# Fitting a helical minibinder to an acidic face of a TfoX domain

A surface that mixes exposed hydrocarbon with acidic side chains poses a chemical problem: a binder must cover the greasy parts without stranding charged groups away from water. The site here, on a bacterial TfoX N-terminal domain-containing protein, was such a surface. All structures and effects on binding described below came from computer prediction, not from experiments.

Target sequence: MLDSICPIHSSHYLCSNALSSNGASNMSVDSEFTAFVLDQLSSMGTFETSNQFGGTALLRNGAAFAKIKHGSLWLRVDAGNVDDFIEKGMVQYTYGKDGSRKLNFYETPAEVLEEAETLIQWATKACDAASRSKK

Starting minibinder, 67 residues: PLANLSPAERERRERLRRKYRPLFELYYDEMRRLGRQGDSEAAEAGERIAFRRFLMVKALLDAEIAQ

In silico complex, binder last:
Amino acid sequence: MLDSICPIHSSHYLCSNALSSNGASNMSVDSEFTAFVLDQLSSMGTFETSNQFGGTALLRNGAAFAKIKHGSLWLRVDAGNVDDFIEKGMVQYTYGKDGSRKLNFYETPAEVLEEAETLIQWATKACDAASRSKK
Amino acid sequence: PLANLSPAERERRERLRRKYRPLFELYYDEMRRLGRQGDSEAAEAGERIAFRRFLMVKALLDAEIAQ
Repeated sequence: MLDSICPIHSSHYLCSNALSSNGASNMSVDSEFTAFVLDQLSSMGTFETSNQFGGTALLRNGAAFAKIKHGSLWLRVDAGNVDDFIEKGMVQYTYGKDGSRKLNFYETPAEVLEEAETLIQWATKACDAASRSKK
Repeated sequence: PLANLSPAERERRERLRRKYRPLFELYYDEMRRLGRQGDSEAAEAGERIAFRRFLMVKALLDAEIAQ
């Protein structure tokens, strides 16, 4: 019964909304990308969003485990997970004049974004890293 | 979770992910490149197109997995 739910209905809703509201929608690409990320993380359990400094932070227990900015998803790291990102050749979040300042966030690989279960695994490790830093 | 899938289904899904991954990377990278170009209407329009293509590739992958 559940297998008979037609992907066309999901496609149709997405396609209709994109076509009919694309010119009338005031959503930015970053807002739409945030909605995509939140949908991918829907089975992760509770967390909060905060719109700050021209981006969106995702928080669990008051600690930011992710940021969405410049069309990218950035995940919190520490020694427990940073090697996963380095192995994939991902870059660290930088800011300030000339990009000289760094945060302990790394860009999420595209292949991690492609599957919700994988993204949740990586985001959960980011929550763990954020929790350890809160001390 | 992946642990509940048969080995054959797990391999089928990974093959499908590998099939679409170059397109995922292409459109995600284009979205990021245009997002870094900042505030012009042309860059934002291009970024939106790249994002829509990214979503279309995701939908195609999900549909094939569901088959």

The target offered a nonpolar patch of V29, F33, F36, A110 and L113, bordered by D30 and E32 and by E107, E111, E114 and E115. The binder laid two helices across it. Each step applied one or more swaps to the current lead, the best design up to that point. Swaps always name binder residues.

## Helix 2 and the nonpolar patch

Step 1, R48->H/K58->I, ranked far worse than the starting design. Binder R48 had formed a salt bridge with target E32 and a hydrogen bond to the backbone of M27, while binder K58 had lain against target F36 and bonded to the backbone of E114. The variant could not be placed reliably. Losing long, positive side chains was a plausible cause, though the swaps could not be judged separately.

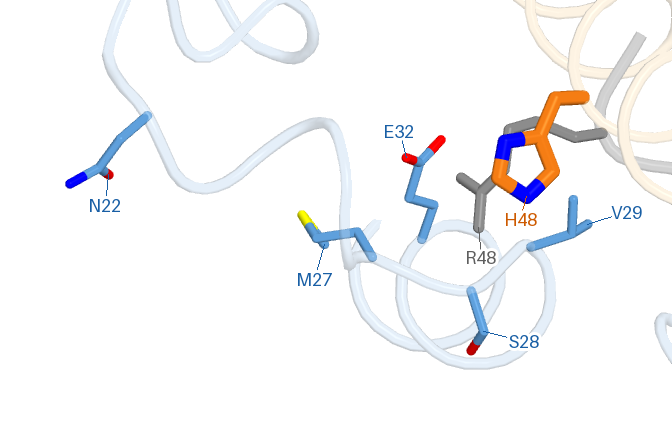
Binder R48->H near target M27, V29 and E32, with the old side chain gray, the new one orange and target residues blue. Each close-up shows one of several predicted models, with close polar atoms joined by dashes; the text goes by what most predictions agree on, which may be fewer bonds.

Step 2 made the single swap F51->V, which ranked far better and became the current lead. The phenylalanine had touched target V29, E32 and F33, whereas valine reached only V29. Elsewhere, binder Y28 gained a hydrogen bond to the backbone of target T108, binder R36 paired with target E107, and binder F54 met target L113, although binder R48 lost its polar links. The smaller residue may have let the helices settle differently.

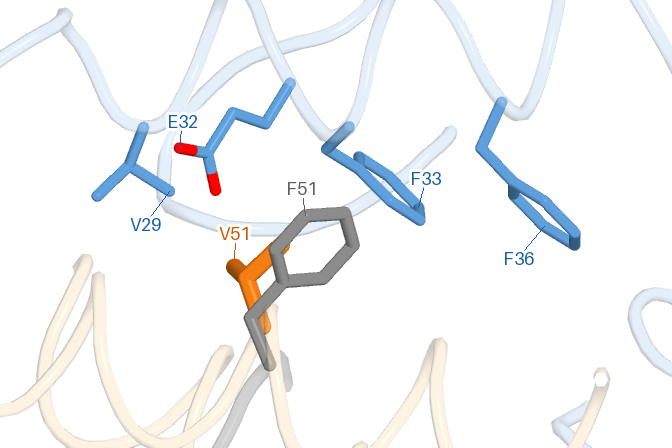
Binder F51->V beside target V29, E32, F33 and F36.

With E25->R/V51->F/V57->T, step 3 ranked far worse. Binder R25 turned a repulsion from target E111 into a salt bridge, and the restored ring regained target E32 and F33. However, binder Y28 lost its hydrogen bonds to target S72 and T108, and binder F54 left target L113. Position 57 had no lasting target contact in either form. An attractive new charge pair was thus no guarantee of a better design.

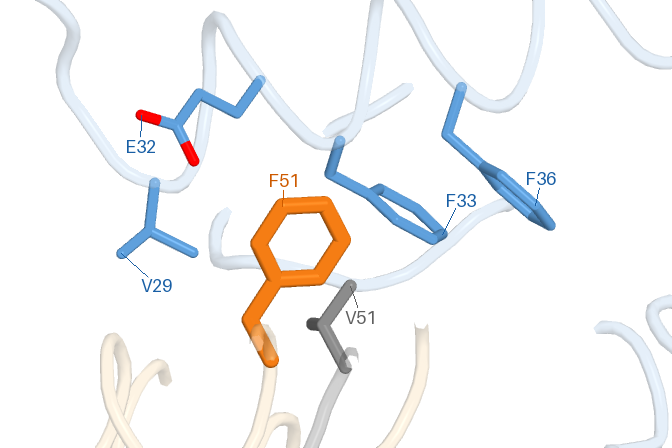
Binder V51->F beside target V29, E32, F33 and F36.

Step 4 combined E30->Q/L55->A/E64->D and also ranked far worse, with no dependable arrangement of the complex. Of the replaced residues, only L55 had consistently touched the target, at F36. Trimming it to alanine probably uncovered part of that ring, although the other swaps may have contributed.

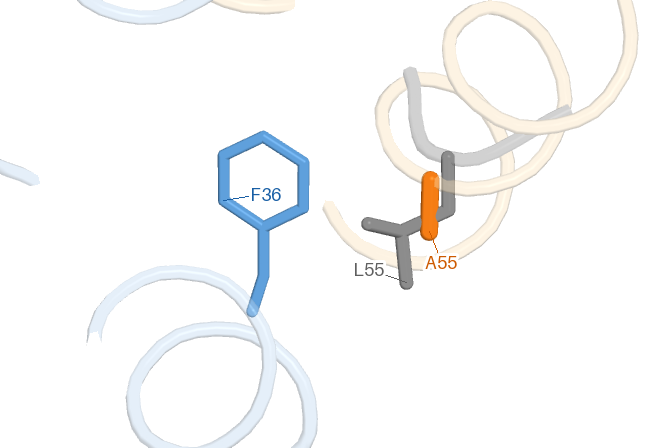
Binder L55->A next to target F36.

Step 5, E25->R/E47->M/V51->F, ranked better, and all three swaps were carried forward. Binder R25 again paired with target E111, and binder F51 spread across target V29, E32, F33 and F36. Methionine at 47 kept the contact with target V29 while removing a negative charge near D30. This design differed from that of step 3 only at binder positions 47 and 57, so relieving that repulsion, keeping valine, or both presumably made the difference.

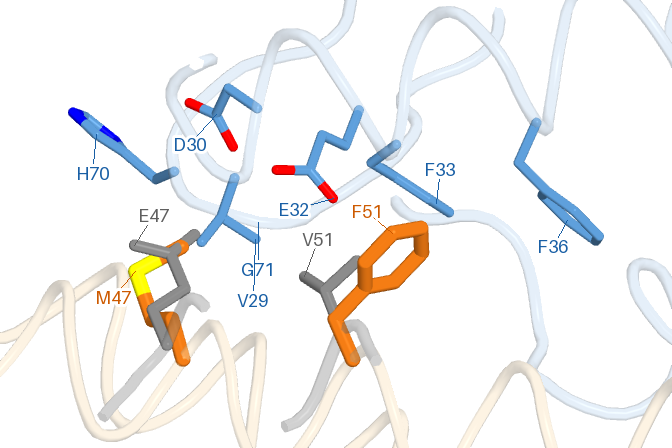
Binder V51->F and E47->M among target V29, D30, E32, F33 and F36.

## Around the H70 loop and beyond the contact face

The swaps of step 6, P1->K/G35->T/M47->V, ranked far worse. Binder T35 rested on target H70, which glycine had only grazed, binder V47 still touched target V29, and binder K1 found no stable partner. Farther off, the salt bridge from binder R21 to target E114 disappeared. Threonine and valine both branch close to the backbone and can fit helices poorly, which may have disturbed the overall seating.

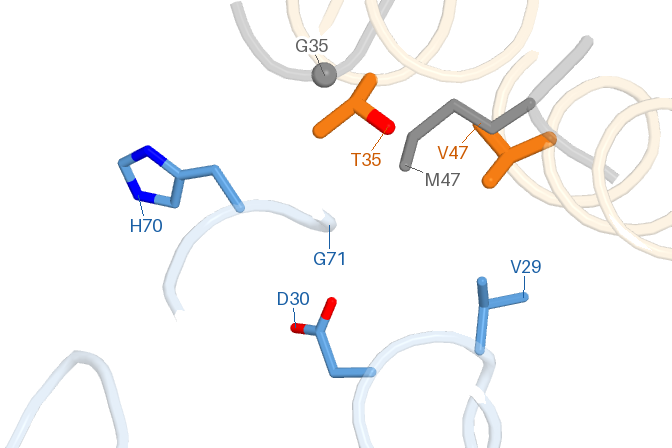
Binder M47->V and G35->T with target V29, D30, H70 and G71.

Made alone in step 7, V57->T ranked worse. Neither side chain at this helix 2 position held a steady contact with the target, yet binder R17 lost its packing against target E114 and its salt bridge to E115. Direct contacts did not explain the result; a hydroxyl replacing a methyl may have unsettled the binder's own packing.

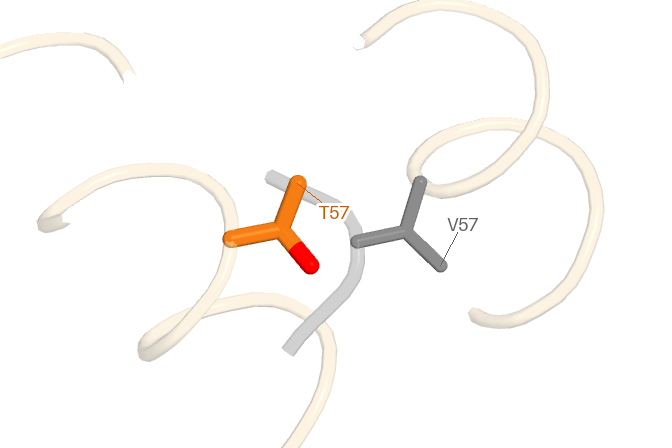
Binder V57->T, with no target residue near enough to be drawn.

Step 8 brought Y28->M/R32->N to helix 1; the design ranked better and became the current lead. Methionine kept the tyrosine's contacts with target F33, A110 and L113, while giving up a hydrogen bond to the backbone of L73. Asparagine exchanged the arginine's salt bridge to target E107 for hydrogen bonds to S72 and the backbone of H70. Binder R25 also reached the backbone of target K88, although binder D29 now sat near the like charge of target E107. A flexible nonpolar chain and a short polar one seemed to suit this region, but the credit belonged to the pair.

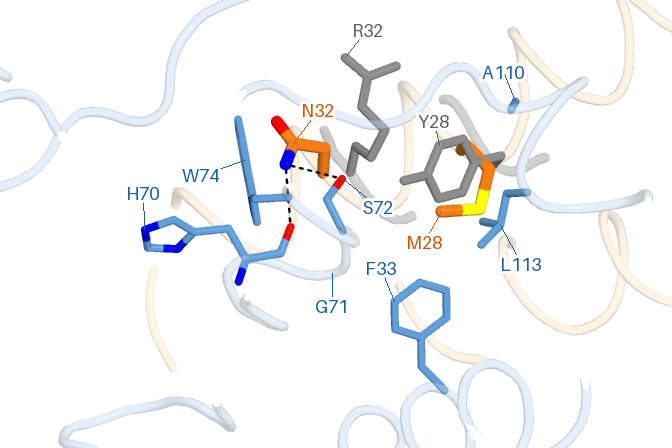
Binder Y28->M and R32->N facing target F33, H70, S72, A110 and L113.

## The rim at E114

In step 9, K58->N ranked far worse, and the model found no trustworthy placement for the binder. Lysine had done double duty, laying its hydrocarbon stem against target F36 and E114 and donating a hydrogen bond to the E114 backbone. Asparagine can also donate hydrogen bonds, but it is uncharged and was probably too short for the role.

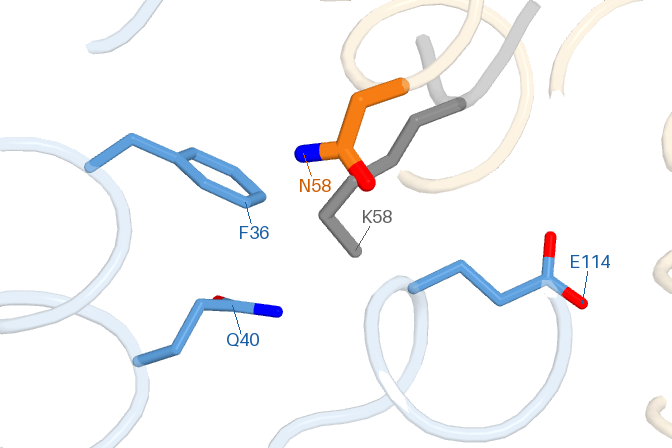
Binder K58->N near target F36, Q40 and E114.

F24->K, the only swap in step 10, ranked far worse. The ring on helix 1 had covered target A110 and E114. Lysine formed a salt bridge with E114 but no longer touched A110, and binder R17 lost its own bridge to the same glutamate. The swap apparently sacrificed nonpolar cover merely to replace one charge pair with another.

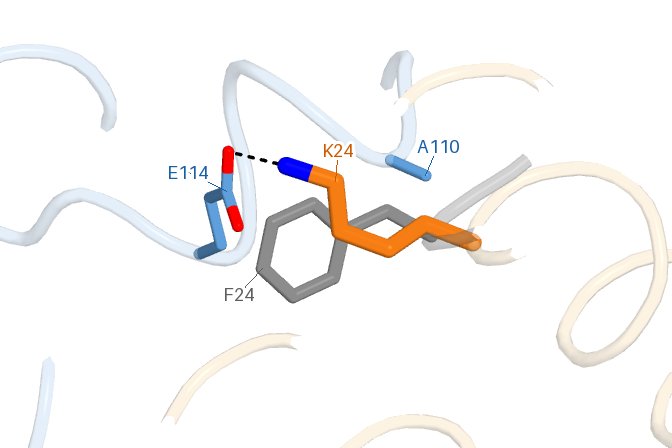
Binder F24->K beside target A110 and E114.

## The corner at V29 and E32

Step 11 introduced Q37->E/M47->W/R53->G and ranked far worse. Whereas methionine had lain on target V29, tryptophan reached F33 and G71, and binder M28 lost its contact with target F33. The bulky ring may have crowded a neighbour out. Binder positions 37 and 53 had no regular target partners, but glycine tends to destabilize a helix, offering another explanation.

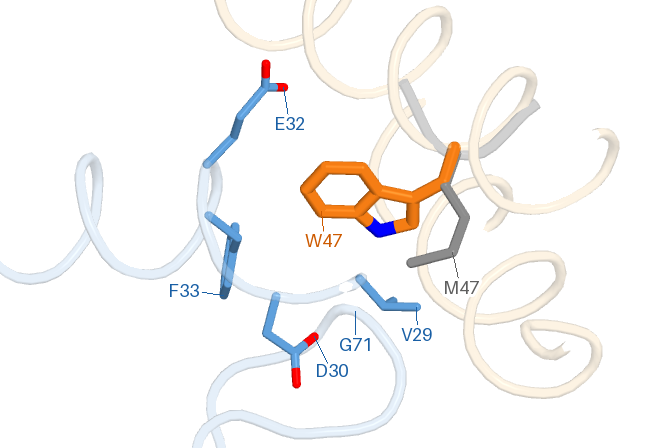
Binder M47->W among target V29, D30, E32, F33 and G71.

R21->M/E44->N/R48->Y followed in step 12 and ranked far worse. Binder M21 still touched target E111, but binder N44 lost the glutamate's packing and backbone hydrogen bond at target V29. Tyrosine at 48 leaned on target V29 and E32 without reproducing the arginine's salt bridge to E32 or its bond to the M27 backbone. Stripping these polar links from one corner together was a likely cause.

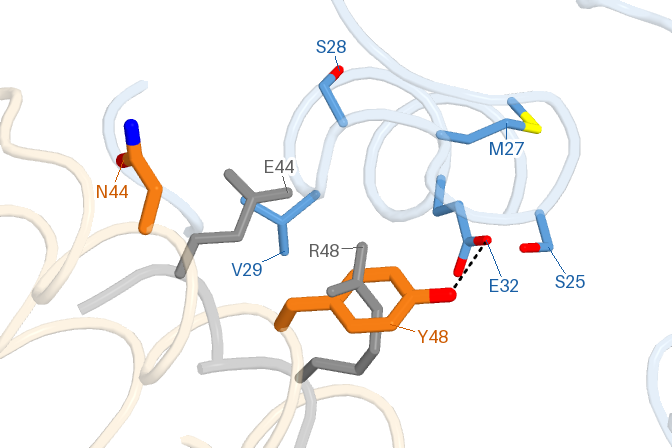
Binder R48->Y and E44->N near target M27, S28, V29 and E32.

## The acidic border and F36

Step 13, R17->E/R36->A, ranked far worse and yielded no reliable binding geometry. Binder R17 had paired with target E114 and E115, while binder R36 had rested on target H70 at the other end of helix 1. A glutamate facing those acids would be expected to repel them, though its effect was not separated from that of the alanine.

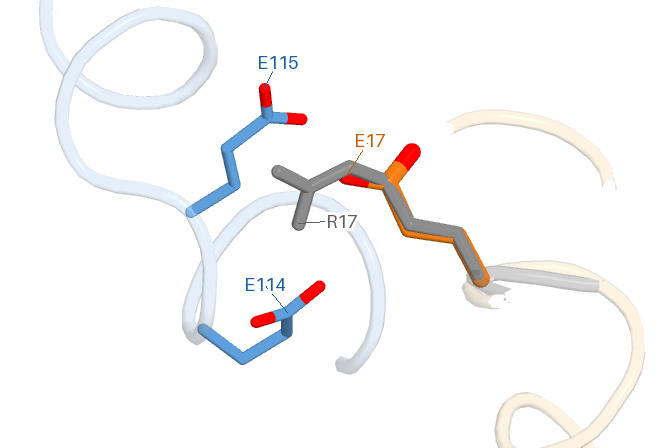
Binder R17->E near target E114 and E115, with the variant superimposed on the earlier design's pose.

In step 14, R48->L/R52->N/F54->R produced a design that ranked far worse and could not be positioned with confidence. Leucine could not supply the polar bonds of binder R48, and binder R52 had only brushed target E32. Binder F54 had sat against target F36, L113 and E114, so arginine there would have brought a charge into largely nonpolar surroundings. Several of these changes may have counted.

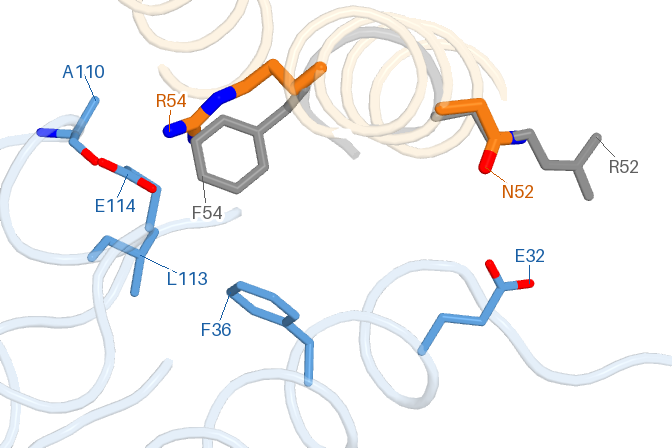
Binder F54->R and R52->N near target E32, F36, L113 and E114, with the variant overlaid on the earlier design's pose.

Step 15 paired G35->D/K58->R and likewise ranked far worse, leaving the binder's position uncertain. Arginine preserved the charge at 58, but its broad, flat tip may not have fitted where lysine lay against target F36 and E114. Alternatively, aspartate may have added unwelcome bulk and charge beside target H70.

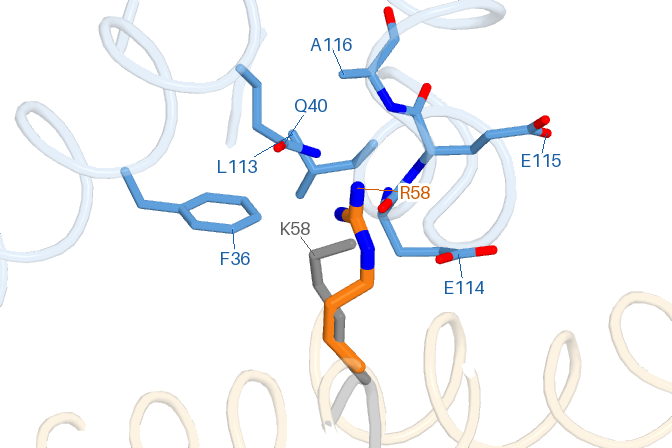
Binder K58->R near target F36, Q40 and E114, with the variant placed in the earlier design's pose.

The combination in step 16, E44->L/F51->I, ranked far worse. Leucine still touched target V29 but could not hydrogen-bond to its backbone. Isoleucine kept target E32 and F33 while losing V29 and F36. Because valine at 51 had helped in step 2, smaller size alone was not a sufficient explanation; the changed neighbours, the different shape or the lost bond at 44 could have mattered.

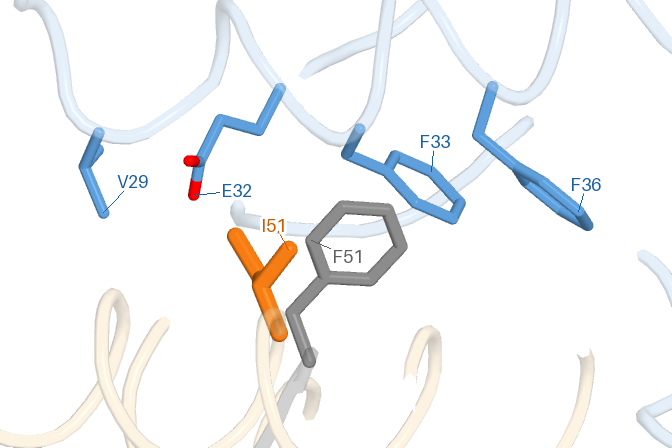
Binder F51->I beside target V29, E32, F33 and F36.

Step 17 made L55->A on its own, and it ranked far worse, with no credible placement on the target. The leucine's only steady partner had been target F36, which alanine was probably too short to cover. This supported the reading of step 4 and showed that a modest-looking contact could belong to an important residue.

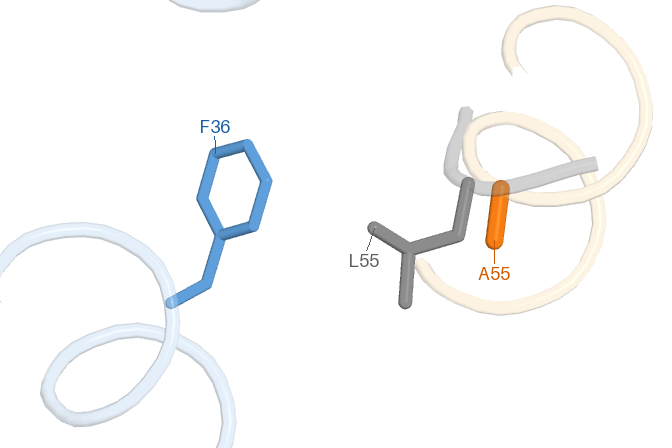
Binder L55->A next to target F36, with the variant superimposed on the earlier design's pose.

## The interface as a whole

The best design was the one from step 8, which ranked far better than the start and had a confidently predicted interface. It carried E25->R/Y28->M/R32->N/E47->M, with position 51 back at phenylalanine.

Final sequence: PLANLSPAERERRERLRRKYRPLFRLYMDEMNRLGRQGDSEAAEAGMRIAFRRFLMVKALLDAEIAQ

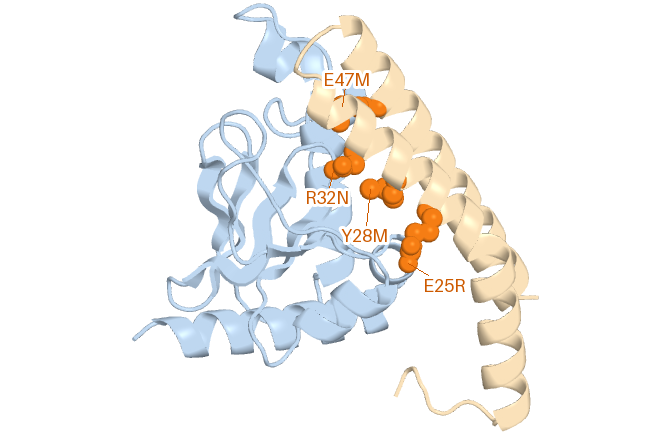
The final complex, with the target pale blue, the binder pale orange and side chains that differ from the start as orange spheres.

The predictions favored a nonpolar centre, with binder F24, M28, M31, F51, F54 and L55 covering target F33, F36, A110 and L113. Single swaps gave the clearest support for a ring at 24 over lysine, leucine at 55 over alanine, and lysine at 58 over asparagine. Position 51 depended on context, with valine favored in the starting design and phenylalanine present in the best one.

Around that centre, the predictions favored arginines at binder 17, 25 and 48, facing target E114 and E115, E111, and E32 respectively. They also favored neutral methionine at 47 beside target V29, and hydrogen-bonding side chains at 32 and 44 that reached the target backbone. These preferences came from combined swaps and were individually less certain.

The changes to avoid, as modelled, were shortening the side chains over target F36, putting charge into the nonpolar centre and, more tentatively, facing the acidic border with more acid. Even binder V57, which made no steady target contact, was better left nonpolar than changed to threonine.